The starting design was a 75-residue minibinder that laid its second and third helices against the helicase ATP-binding domain of DEAD-box ATP-dependent RNA helicase 45 from Arabidopsis thaliana. All structures here were generated by a model, and all effects on binding were predicted from them rather than measured.

Target sequence: LPIIMSGRDCIGVAKTGSGKTLGFVLPMLRHIKDQPPVEAGDGPIGLVMAPTRELVQQIYSDIRKFSKALGIICVPVYGGSGVAQQISELKRGTEIVVCTPGRMIDILCTSSGKITNLRRVTYLVMDEADRMFDMGFEPQITRIVQNIRPDRQTVLFSATFPRQVETLARKVLNKPVEI

Starting binder: SEVARAAERVRERLERAFDGFREPEELVEFQENLFDELLRQTSGPGAREFFSRVLDLMVEFFRRVLARLAREAAQ

A model of the two together, with the target as the first chain:
Amino acid sequence: LPIIMSGRDCIGVAKTGSGKTLGFVLPMLRHIKDQPPVEAGDGPIGLVMAPTRELVQQIYSDIRKFSKALGIICVPVYGGSGVAQQISELKRGTEIVVCTPGRMIDILCTSSGKITNLRRVTYLVMDEADRMFDMGFEPQITRIVQNIRPDRQTVLFSATFPRQVETLARKVLNKPVEI
Amino acid sequence: SEVARAAERVRERLERAFDGFREPEELVEFQENLFDELLRQTSGPGAREFFSRVLDLMVEFFRRVLARLAREAAQ
């Protein structure tokens, strides 16, 4: 059966390896290429949430390889040092944000949307969702998703689907295709 | 145009790989290695348009890889 590219919400049972890059990154980049350019005051079109700084940095590295060739800007947003640079890059406008939920909430709430906003997000990815639950990020994820338009494509990856992850998936996905 | 002809050569390489490799992991690796090769070889005017066309080709190629995986799993 088809595929993240159909524009339908998707659930992926996580497998390790490079297939994740092609599975969500390429469709996301095409989705963005097909839209009007980001302008001043716009937020990102693509938002990727992951549980840790290390995974955010890995995903960012994977995306940047492709996005740079296309002139698409990607900014990583995570806790720890570097917040001033993250804020500076977000203010200039970016098509893609890869984030941990906590730092993303901090930036959105502290600035009241002046640094960035979620109004143009139409492609949402949650990577390692079970791990984000284990780390206590459900409240932050829920707040982020509630601020994103419902007419979006949402892709969720998780190794396991305990009840809390299943509940989230039912809440945020519309008639998903499992891959 | 020159960009269109270059993109057509990429399409032909992807088609040949799809027909020649059996394992999905090999196809994924081929696609990633091909993109790296193209990044090293392509610069200057028209590069942005070329990579936009390459993106479209790689998206379609990956769809076909997933369709093969789904069919094989159904057996």

Binder helix 2 met the target's Ser18, Leu22, Lys65 and Phe66. Helix 3 lay along the target helix running from Leu22 to Lys33, and also reached Met5 and the stretch from Ala69 to Gly71.

## Mutant 1: L55E

L55E, in helix 3, was predicted to be severely damaging relative to the start. Leu55 had nestled among the target's Leu26, Leu29, Arg30, Lys33 and Leu70. The mutant could not be placed reliably, but burying a carboxylate among three leucines probably cost more than the nearby positive charges could repay.

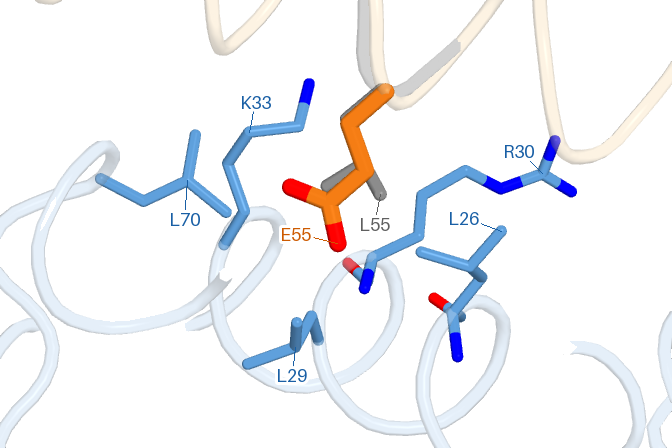
L55E laid onto the earlier pose, with the old side chain gray, the new one orange, and target Leu26, Leu29, Arg30, Lys33 and Leu70 blue. Throughout, dashed lines are the polar contacts of just the one model drawn; some don't hold up in repeat predictions, and the text doesn't count them.

## Mutant 2: R48L

The calculation strongly disfavored R48L, early in helix 3. Arg48 had hydrogen-bonded to the backbone of target Ala69 and rested against Leu70 and Gly71. A leucine side chain cannot make that bond, although the mutant's pose was too uncertain to establish a cause.

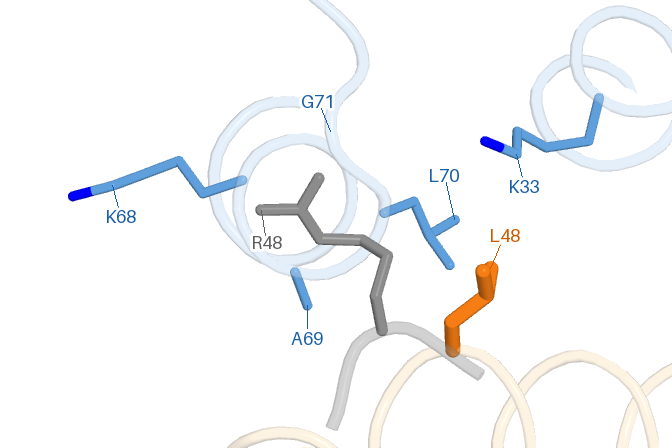
R48L beside target Ala69, Leu70 and Gly71.

## Mutant 3: L55D

L55D was computed to be highly unfavorable. No dependable pose emerged. Aspartate brings glutamate's charge on a shorter arm, and presumably suited the target's leucine cluster no better.

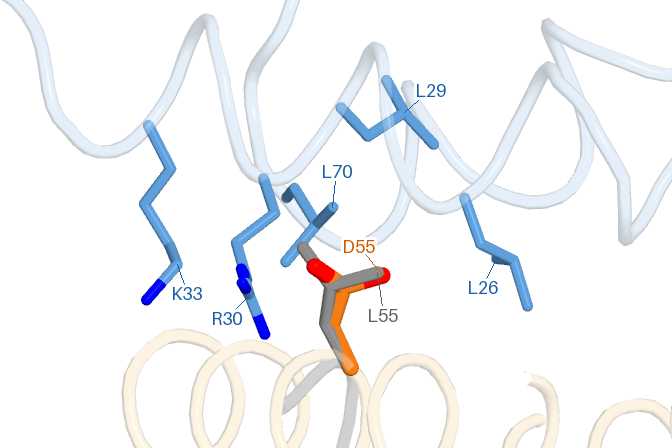
L55D laid onto the earlier pose, among target Leu26, Leu29 and Leu70.

## Mutant 4: V59A

V59A, one turn beyond Leu55, was disfavored by the calculation, though less severely. Valine had touched the target's Met5, Leu26 and Arg30. The mutant's placement was uncertain, but removing two methyl groups plausibly left this patch less well covered.

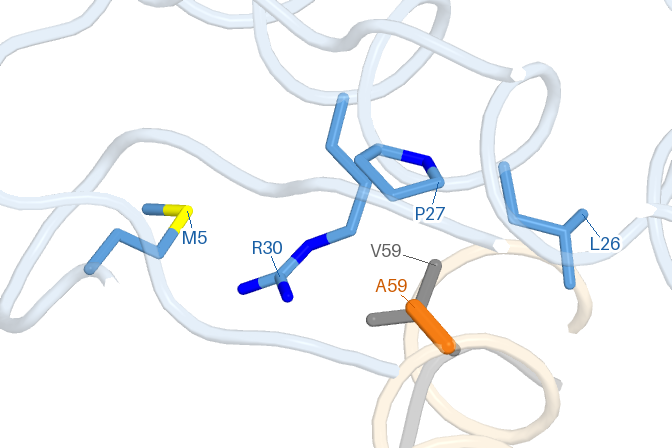
V59A near target Met5, Leu26, Pro27 and Arg30.

## Mutant 5: L55W

The replacement L55W was predicted to be very damaging. It too gave no trustworthy pose. Tryptophan is hydrophobic but bulky and rigid, which suggested that the site occupied by leucine selected for size and shape as well as nonpolar character.

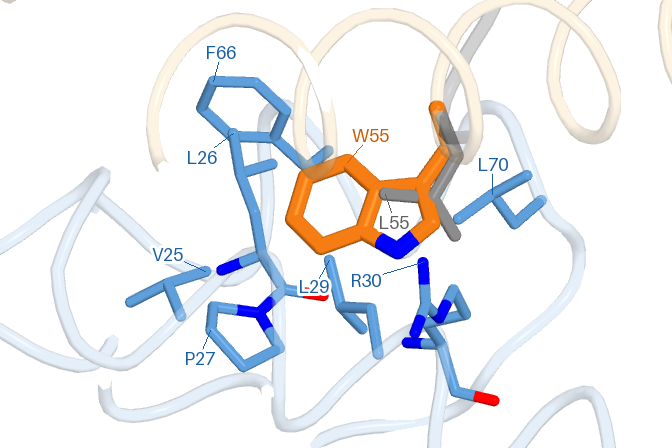
L55W laid onto the earlier pose, with target Leu26, Leu29, Phe66 and Leu70.

## Mutant 6: E32S

E32S, in helix 2, was predicted to be highly advantageous. Glu32 had both pressed against target Ser18 and hydrogen-bonded to it, whereas serine kept only the bond. A small, neutral side chain may have supplied the polar contact without crowding or the cost of stripping water from a charge. This mutant became the running best, and E32S was carried forward.

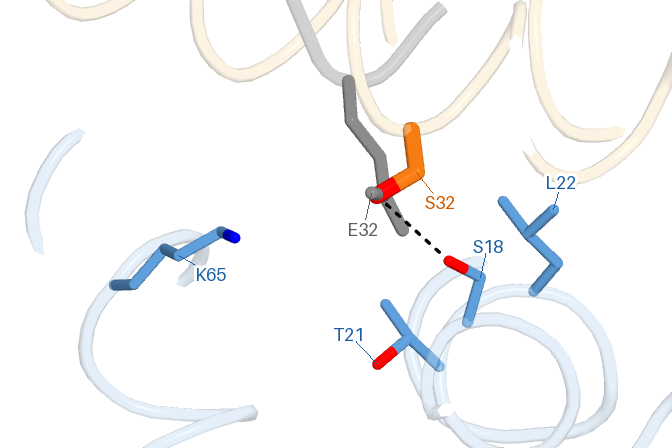
E32S with target Ser18, Thr21, Leu22 and Lys65.

## Mutant 7: D36Y

Against the new running best, D36Y in helix 2 was computed to be very unfavorable. Aspartate's salt bridge to target Lys65 gave way to tyrosine packing against Lys65 and Phe66. The binder shifted: its Val28 moved from target Ser18 to Gly19, and its Gln31 and Phe62 left target Leu22. The ring apparently could not compensate for the lost charge pair and altered seating.

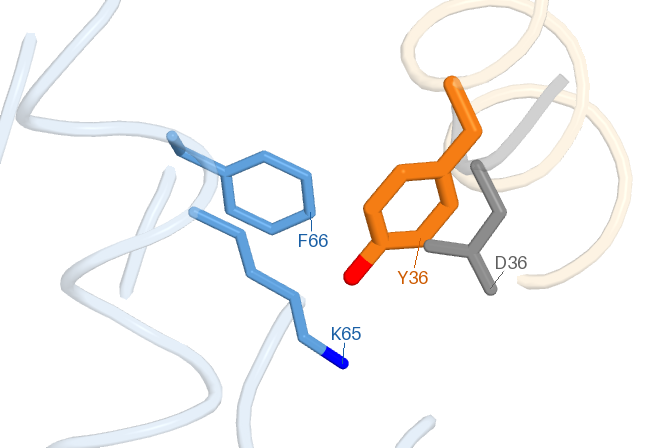
D36Y beside target Lys65 and Phe66.

## Mutant 8: R48A

R48A was heavily disfavored by the calculation. In the running best, Arg48 leaned on target Leu70 without its earlier hydrogen bond, while alanine only grazed Ala69. Binder Asp56 gained a salt bridge to target Arg30, and binder Leu66 met target Ile3, but arginine's reach seemed to matter more.

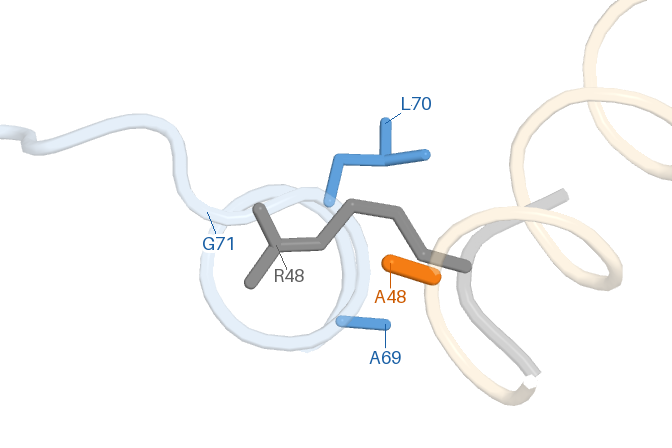
R48A near target Ala69, Leu70 and Gly71.

## Mutant 9: D56P

D56P, midway along helix 3, was predicted to be severely damaging. Asp56 had formed a salt bridge with target Lys33, and the mutant had no reliable placement. Proline removes the charge and also interrupts helical hydrogen bonding, so either effect could have been responsible.

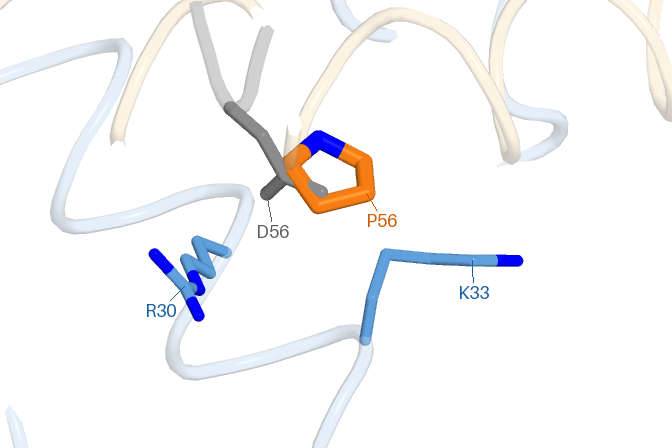
D56P with target Arg30 and Lys33.

## Mutant 10: R48L

Repeated with Ser32 present, R48L was again computed to be highly unfavorable. Arginine had contacted target Leu70, while leucine's contacts could not be assigned with confidence. Since this parent lacked the hydrogen bond to Ala69, loss of that bond alone could not explain the position's sensitivity.

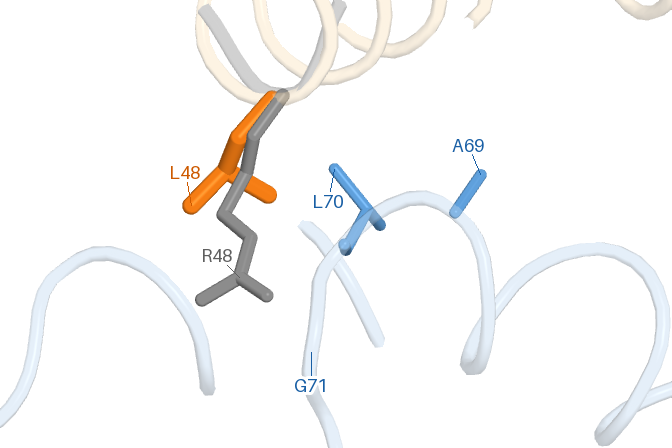
R48L laid onto the earlier pose, beside target Ala69, Leu70 and Gly71.

## Mutant 11: F51Y

The calculation strongly disfavored F51Y, in helix 3. Both rings rested on target Ala69, but the pose changed, separating binder Gln31 from target Leu22 and binder Phe62 from target Gly23. The added hydroxyl may have been hard to accommodate, although the local contacts did not explain so large a penalty.

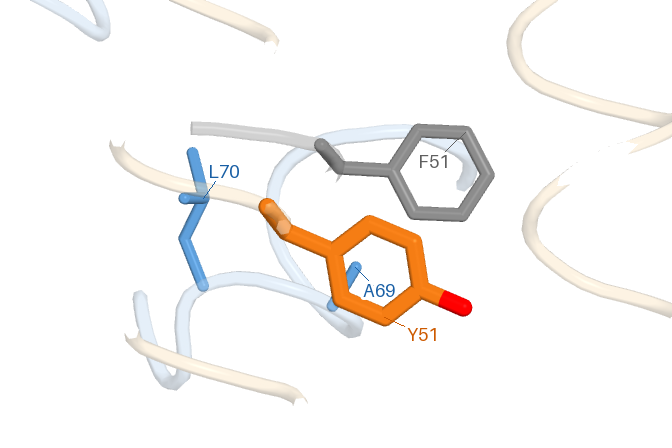
F51Y next to target Ala69 and Leu70.

## Mutant 12: V59W

V59W was predicted to be very damaging. Valine touched target Leu26 and Arg30 in the running best, and tryptophan added Met5 and Pro27. The binder moved, gaining contacts to target Gly71, Lys33 and Arg30, but its Val28, Gln31 and Leu55 parted from Ser18, Leu22 and Arg30, respectively. Together with V59A, this suggested a site suited to a medium-sized side chain.

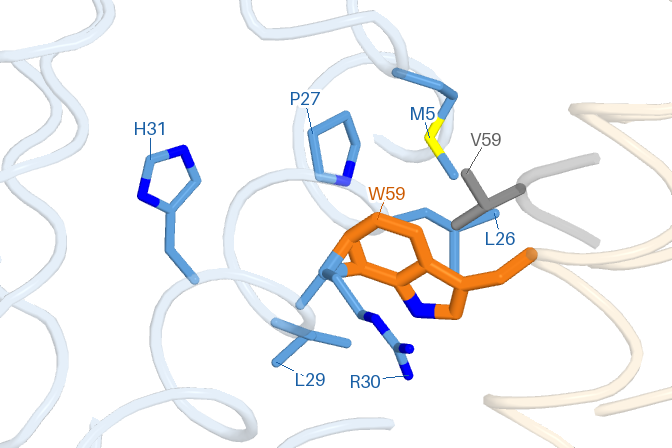
V59W among target Met5, Leu26, Pro27 and Arg30.

## Mutant 13: F62Q

F62Q, later in helix 3, was computed to be favorable. Phenylalanine had packed against target Val13, Leu22 and Gly23, whereas glutamine merely brushed Leu22, Gly23, Leu26 and Pro27. As the pose shifted, binder Phe35 gained target Ala69 and binder Gln31 lost Leu22. The contacts offered no clear explanation, though shedding the ring may have let the helices settle better. The running best now carried E32S and F62Q.

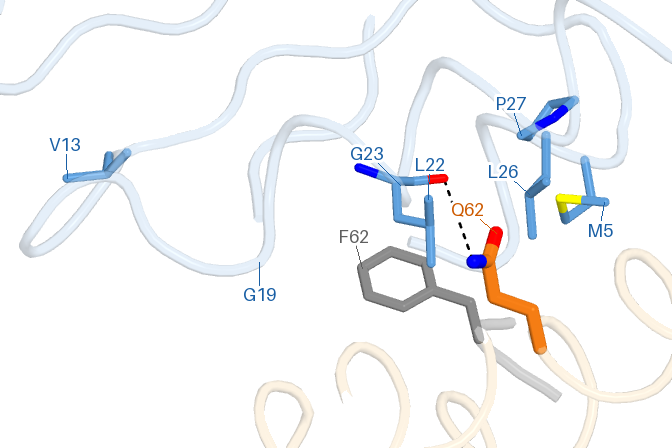
F62Q with target Val13, Leu22, Gly23, Leu26 and Pro27.

## Mutant 14: F35K

F35K, in helix 2, was predicted to be tolerated, with essentially no change. Phenylalanine had touched target Phe66 and Ala69. Lysine retained only Phe66, which binder Phe51 and Leu55 now also reached. Its methylene chain and these neighbors perhaps stood in for the ring. The replacement was not carried forward.

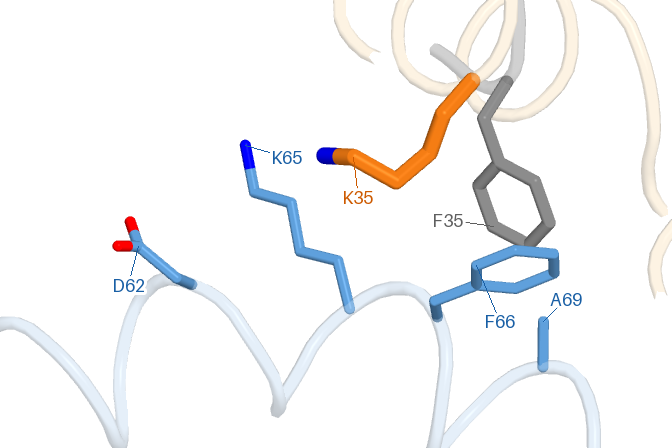
F35K near target Asp62, Lys65, Phe66 and Ala69.

## Mutant 15: V28Y

V28Y, early in helix 2, was favored by the calculation. Valine had contacted target Gly19 and Leu22, and tyrosine kept both while adding Leu1, Lys20 and Gly23. Glycines leave the backbone exposed, probably offering a surface that a flat ring could cover better than valine. This replacement was kept.

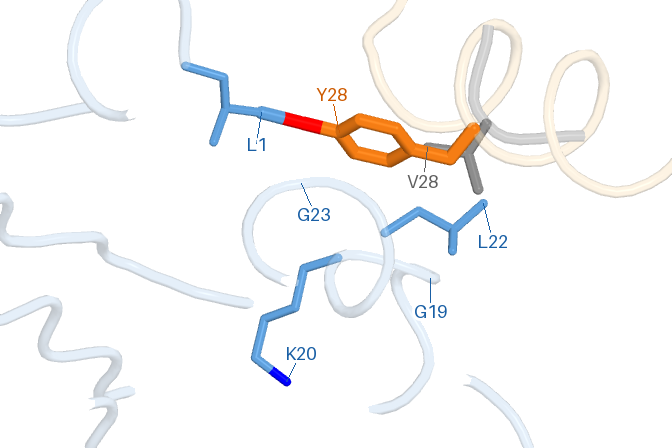
V28Y against target Leu1, Gly19, Lys20, Leu22 and Gly23.

## The final design

The best design overall combined V28Y, E32S and F62Q. The calculation strongly favored it over the start, and its interface was modelled with confidence.

Final binder: SEVARAAERVRERLERAFDGFREPEELYEFQSNLFDELLRQTSGPGAREFFSRVLDLMVEFQRRVLARLAREAAQ

Some contacts had rearranged along the way. Binder Ser32 now hydrogen-bonded to target Lys65 instead of Ser18, Gln62 bonded to the backbone of target Leu22, and Asp56 paired with both Arg30 and Lys33 of the target.

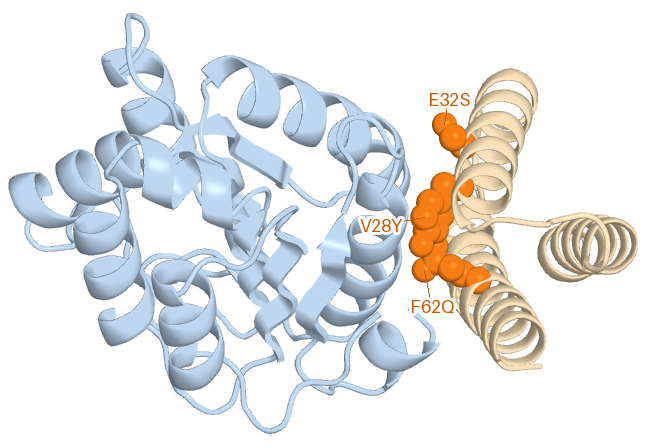
The final complex, with the target pale blue, the binder pale orange, and side chains that differ from the start as orange spheres.

## What the target preferred

On binder helix 3, the predictions favored closely fitted hydrophobic side chains: Leu55 in the target's leucine cluster, Val59 over Met5 and Leu26, and Phe51 on Ala69. Around them, they favored a long Arg48 reaching target Leu70, and aspartates at binder positions 36 and 56 facing the target's Lys65, Arg30 and Lys33. Near target Leu22, they preferred a broad aromatic ring at binder position 28, a small polar residue at 32, and glutamine over phenylalanine at 62. Position 35 accepted either phenylalanine or lysine.

The predictions argued against negative charge or great bulk at binder position 55, alanine or tryptophan at 59, shorter nonpolar residues at 48, an added hydroxyl at 51, proline at 56, and trading the salt bridge at 36 for aromatic packing.